The target was a DUF4864 domain-containing protein from Aeromonas.

Target sequence: MQKLGLITSLLLMNVATAQAEAQVLFGRLASTPVQQFNQQIRQASTAQQSWVNDYREVALRFVGHSDIPSRIQAQQLDNDLVLSVALDGTKSDMIYILTLFRSNNLWQMRQAEMGWRCQGQSTFTPVPCP

Starting minibinder sequence: NALIDDQEQLIAETDAVLANPNATDEELLRYMKRIHEIRKRVVRLRAGLSPADAARVDELVSQLKANFFQLASRVKNPGLFIKAFLD

All structures and binding outcomes described here were predicted by computation, and none was measured experimentally.

## Variant 1: I82T

I82T, in binder helix 4, came out behind the starting design in the prediction. Ile82 had rested against the target's Leu87, Met94 and Tyr96, whereas threonine hydrogen-bonded to Tyr96 and the Val63 backbone. In this setting, the polar bonds apparently did not repay the lost hydrophobic packing. The starting design remained the template, the best design so far.

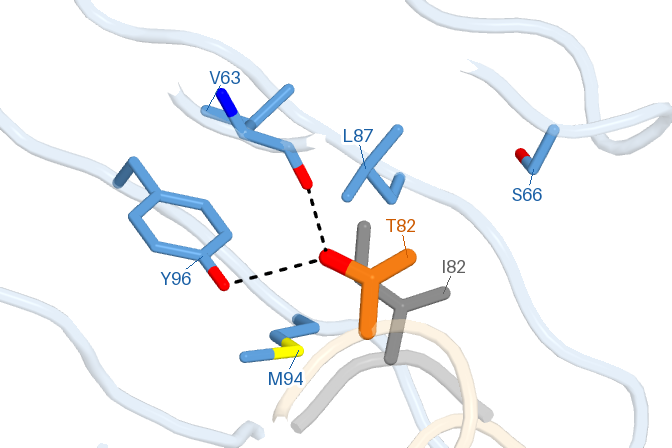
I82T near target Val63, Leu87, Met94 and Tyr96, with the old side chain gray, the new one orange and target residues blue. Dashes in these pictures mark polar contacts in a single prediction; the text goes by what most predictions agree on, which may be fewer bonds.

## Variant 2: L86H

The calculation disfavored L86H, in the binder's C-terminal loop. Leucine had contacted target Ile68, Leu87, Gly89 and Met94. Histidine lost Gly89 and added a hydrogen bond to the target's Asp88 backbone, while binder Pro78 lost contact with target Leu29. A polar ring probably suited this largely nonpolar surface less well.

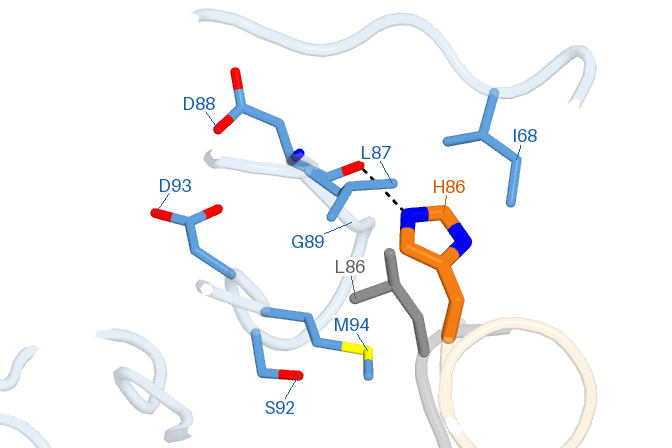
L86H among target Ile68, Leu87, Asp88, Gly89 and Met94.

## Variant 3: G79L

G79L, in helix 4, underperformed the template by a wide margin in silico. Glycine had only grazed target Val63 and Tyr96, and the leucine variant could not be placed reliably on the target. There may have been too little room for a bulky side chain.

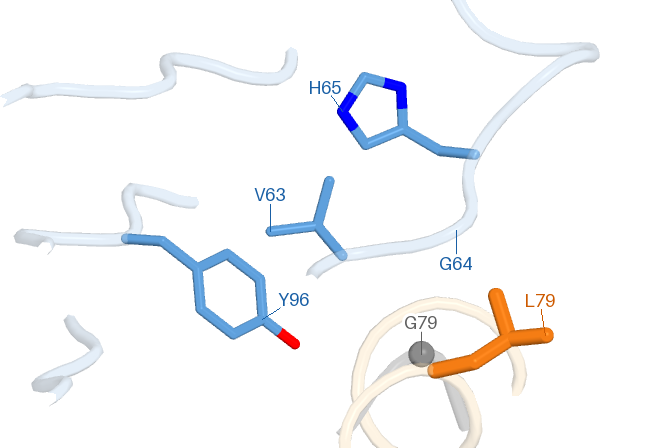
G79L beside target Val63, Gly64, His65 and Tyr96.

## Variant 4: R39V

R39V, in helix 2, was strongly disfavored by the calculation. Arginine had lain against target Val127 and Pro130 and hydrogen-bonded to the Pro128 backbone. No dependable binding mode emerged with valine, whose short side chain presumably could supply neither the reach nor the hydrogen bond.

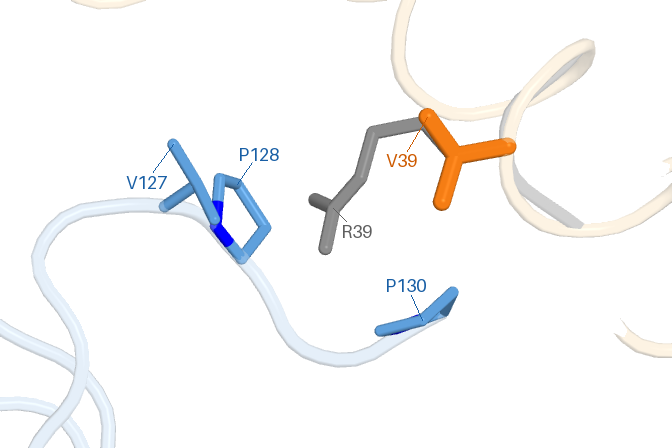
R39V, superimposed on the template's pose, with target Val127, Pro128 and Pro130.

## Variant 5: K65L

With K65L, in helix 3, the design fell far behind in the prediction. Lys65 had packed against target Val127, and the variant's placement was uncertain. That contact alone did not explain so large an effect.

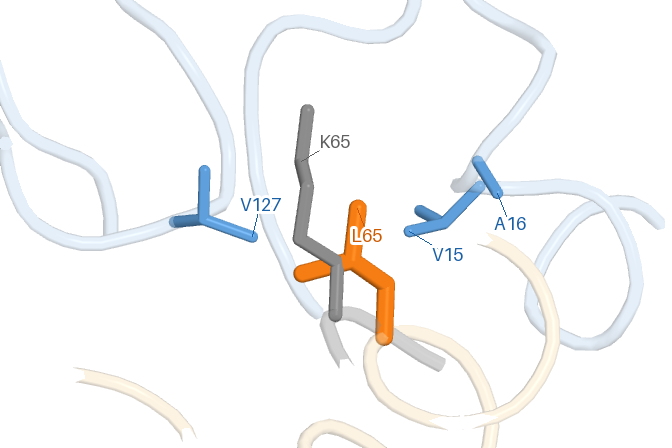
K65L with target Val15, Ala16 and Val127.

## Variant 6: F68L

F68L, in helix 3, came out ahead in the prediction and became the template. Leucine kept phenylalanine's contacts with target Val127 and Pro128 but gave up Trp116. Binder Phe69 and Ala72 now reached target Met114. In helix 2, His36 shifted from target Pro128 to Pro130, while Arg39 lost target Val127 and Lys40 lost target Pro130. The advantage may have come from this wider resettling more than from leucine itself.

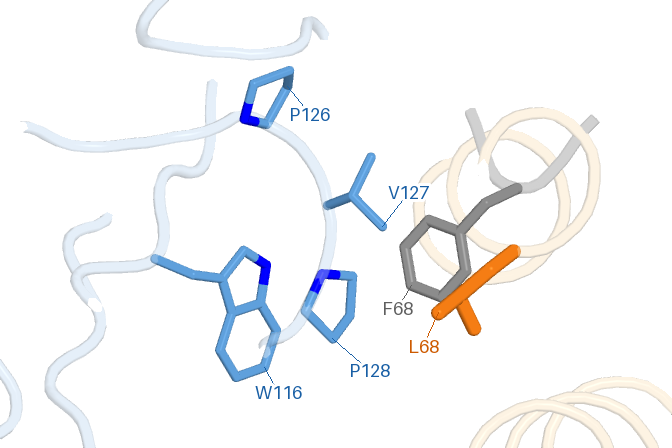
F68L beside target Trp116, Pro126, Val127 and Pro128.

## Variant 7: L86H

Repeated on the new template, L86H underperformed severely in silico. Leu86 here touched target Ser92, Asp93 and Trp116 as well as its earlier partners, and its backbone hydrogen-bonded to those of target Lys91 and Ser92. The histidine variant yielded no trustworthy complex. A more closely engaged leucine was perhaps harder to replace.

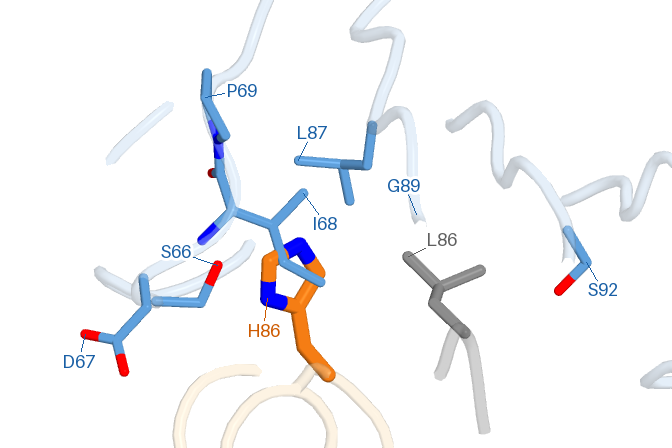
L86H, overlaid on the template's pose, with target Ile68, Leu87, Gly89 and Ser92.

## Variant 8: F81I

The calculation favored F81I, in helix 4, and the mutation was carried forward. Phenylalanine had touched target Met94 and Trp116, and isoleucine retained only Trp116. However, binder Pro78 gained target Phe62, and binder Ile82 gained target Val63 and Tyr96. The smaller residue plausibly let its neighbors settle onto this hydrophobic patch. The gain came although binder Phe69 left target Met114, and binder Phe85 and Leu86 lost backbone hydrogen bonds to target Ser92 and Lys91, respectively.

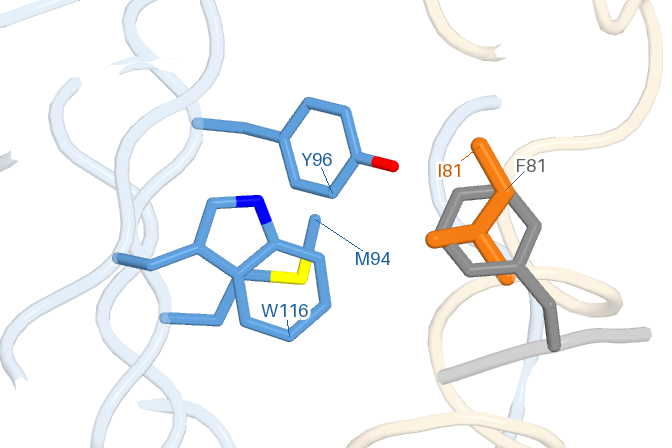
F81I near target Met94, Tyr96 and Trp116.

## Variant 9: R39W and R74F

Together, R39W and R74F came out behind the template in the prediction. Trp39 lay against target Val127 and Pro130 but lacked arginine's hydrogen bond to Pro128. In helix 3, Phe74 packed against target Ala30, which Arg74 had merely brushed, and elsewhere binder Lys40 regained target Pro130. The missing bond may have outweighed the added packing, but neither mutation was tested alone.

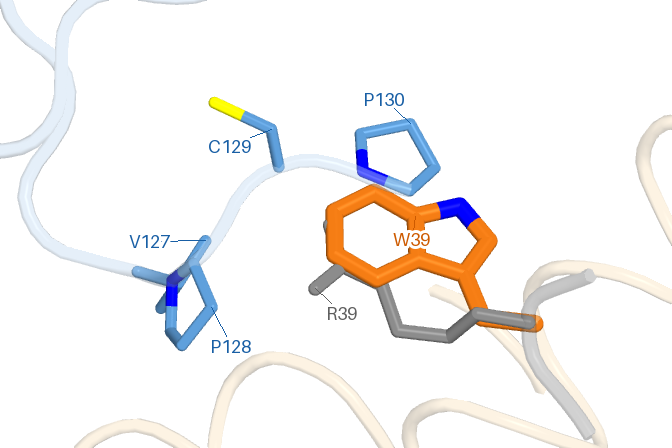
R39W beside target Val127, Pro128, Cys129 and Pro130.

## Variant 10: R39F

R39F was heavily disfavored by the calculation. The template's arginine had touched target Pro130 and bonded to the Pro128 backbone, whereas the variant could not be positioned with confidence. As with valine, the result suggested that nonpolar surface was no substitute for a long hydrogen-bond donor.

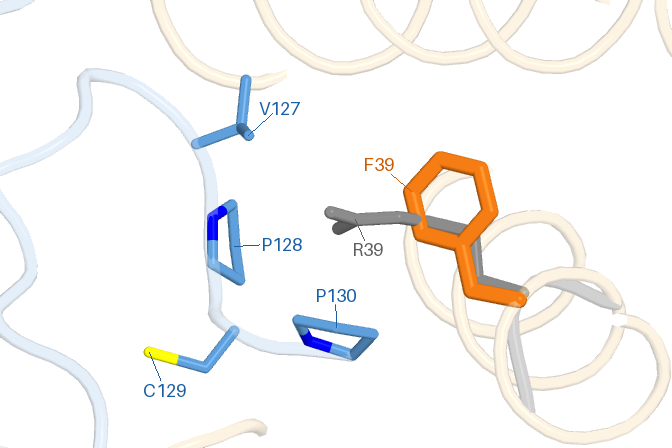
R39F, laid over the template's pose, with target Val127, Pro128 and Pro130.

## Variant 11: F69V

F69V, in helix 3, outperformed the template in silico and was retained. Phenylalanine had leaned on target Gly27, while valine met Pro126 instead. Binder Arg39, Lys40 and Ile81 gained contacts with target Val127, Pro130 and Met114, respectively. Removing the ring seemed to allow a closer fit along the target's proline-rich C-terminal segment.

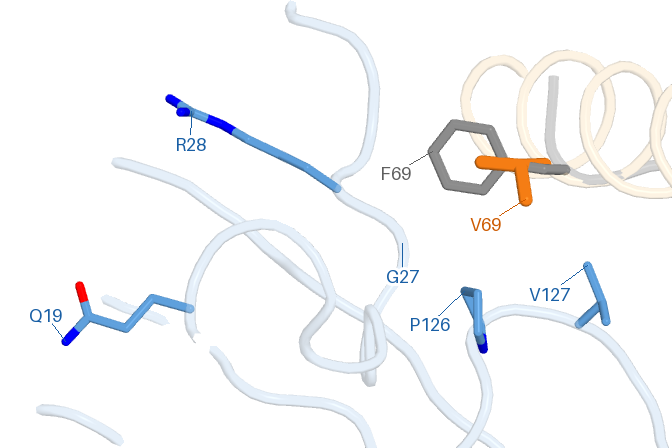
F69V with target Gly27, Arg28, Pro126 and Val127.

## Variant 12: I82T

On this template, I82T came out about level in the prediction and was not adopted. Threonine exchanged packing against target Val63, Leu87, Met94 and Tyr96 for hydrogen bonds to Tyr96 and the Val63 backbone. Binder Phe85 gained packing and a backbone hydrogen bond with target Trp116, while binder Ala72 lost target Met114. These changes apparently balanced, and the contrast with variant 1 indicated that the mutation's cost depended on its surroundings.

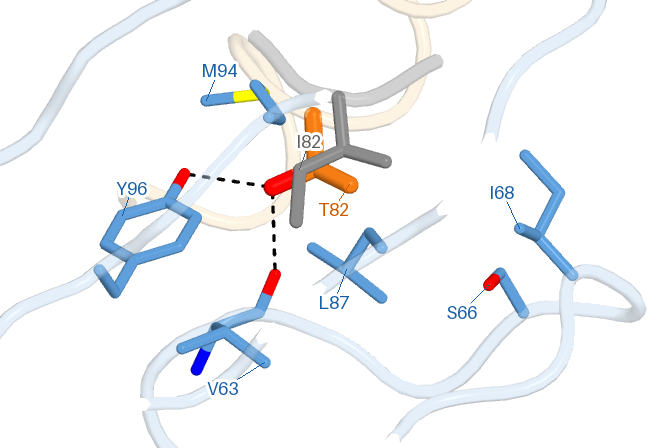
I82T among target Val63, Leu87, Met94 and Tyr96.

## Variant 13: L68F and K76L

The pair L68F and K76L was favored by the calculation and gave the next template. The restored Phe68 added target Trp116 to leucine's contacts with Val127 and Pro128. In the loop before helix 4, Leu76 covered target Thr32, Pro33 and Gln36, where lysine had met only Gln36. Binder His36 gained target Pro128, and binder Phe85 packed and hydrogen-bonded with target Trp116, although binder Ala72 lost target Met114. Broader nonpolar packing was a plausible cause, but neither mutation could be credited separately.

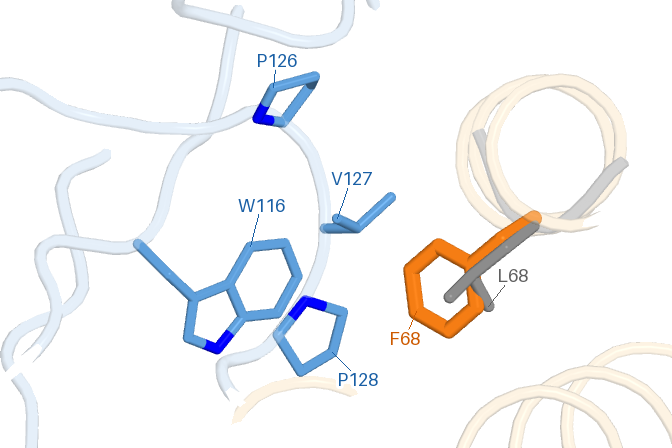
L68F beside target Trp116, Pro126, Val127 and Pro128.

## Variant 14: R39Q and L86R

Combining R39Q with L86R produced a variant that underperformed in silico. The shorter Gln39 lost the hydrogen bond to target Pro128 and the packing against Val127, and only skimmed Pro130. Arg86 kept target Ile68 but lost Leu87, Gly89, Asp93 and Met94, as might be expected of a charged group in a largely hydrophobic site. Binder Leu76 also left target Pro33 and Gln36, though binder Pro78 picked up Pro33. Either mutation, or both, could have caused the decline.

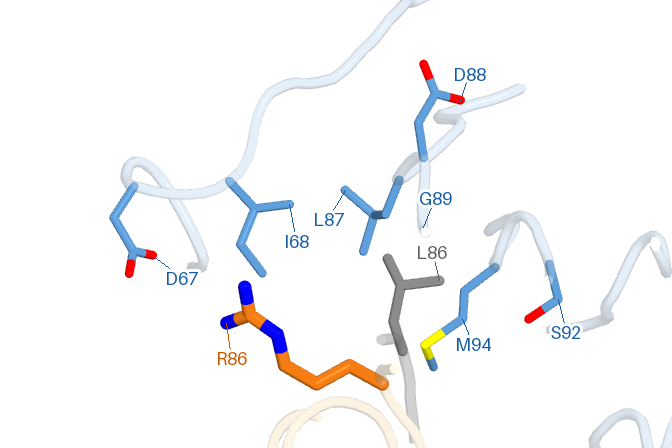
L86R among target Ile68, Leu87, Gly89 and Met94.

## Variant 15: D87H

D87H, at the binder's C-terminus, was neither clearly favored nor disfavored by the calculation, so aspartate stayed. Asp87 had packed and hydrogen-bonded with target Thr90 and bonded to the backbones of Thr90, Lys91 and Ser92. Histidine bonded to Thr90 and Lys91 through its own backbone, which may have made the side chain's identity less important.

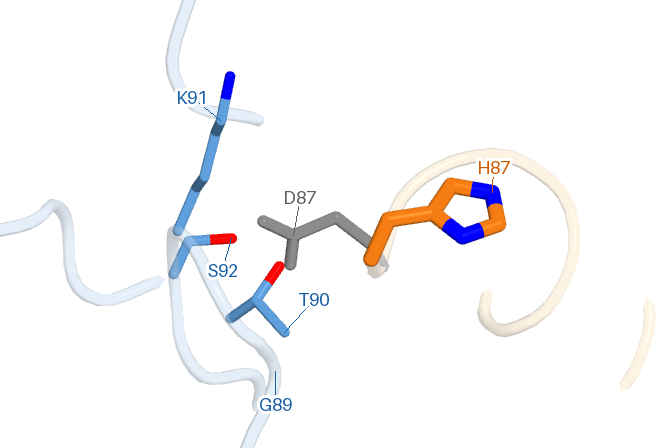
D87H beside target Gly89, Thr90, Lys91 and Ser92.

## Variant 16: V69M

V69M roughly matched the template in silico and was not carried forward. Both side chains rested on target Pro126, and methionine's extra length found no new partner.

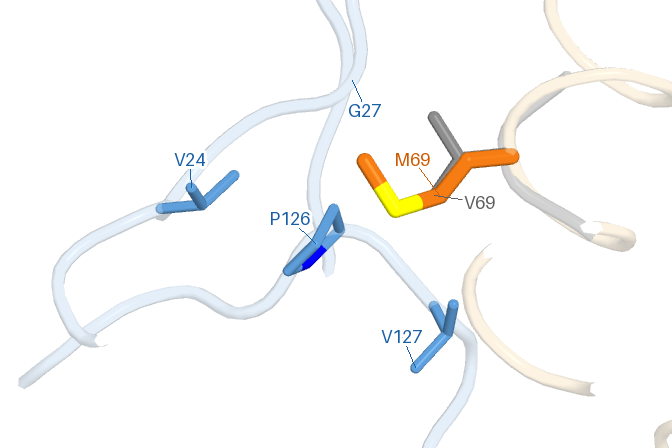
V69M with target Val24, Gly27, Pro126 and Val127.

## The final design and the target's preferences

Variant 13 was the best design overall and came out far ahead of the start in the prediction, with a confidently modelled interface. It carried F69V, K76L and F81I, position 68 having returned to phenylalanine.

Final sequence: NALIDDQEQLIAETDAVLANPNATDEELLRYMKRIHEIRKRVVRLRAGLSPADAARVDELVSQLKANFVQLASRVLNPGLIIKAFLD

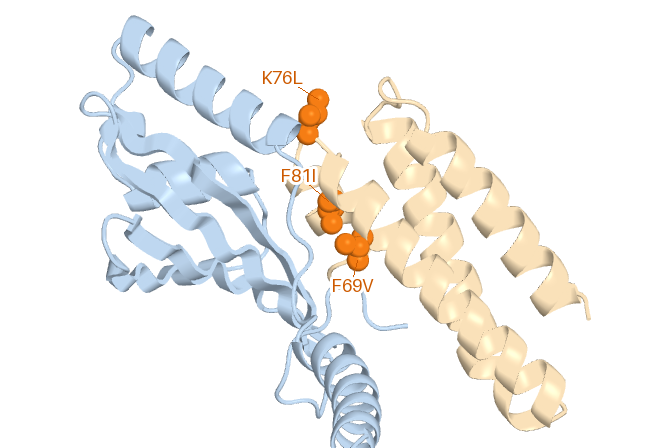
The final complex, with the target pale blue, the binder pale orange and the side chains that differ from the start as orange spheres.

The predictions favored a binder that held the target's Pro126–Pro130 segment with helices 2 and 3. There, binder Arg39 combined packing with a hydrogen bond to the target backbone, Lys65 lay against target Val127, and a nonaromatic hydrophobic residue at position 69, valine or methionine, met target Pro126. Binder position 68 was hydrophobic throughout, with leucine favored early and phenylalanine returning alongside Leu76, which covered target Thr32, Pro33 and Gln36.

On the target's hydrophobic surface around Val63, Leu87, Met94, Tyr96 and Trp116, the calculation favored the binder's aliphatic Ile81 and Leu86, with glycine kept at position 79. Pro78 and Phe85 also contributed contacts but were never varied. Isoleucine was the more dependable choice at position 82, although threonine matched it in one background, and position 87 accepted aspartate or histidine. The predictions argued against replacing Arg39, placing leucine at position 65 or 79, and introducing a polar or charged side chain at position 86.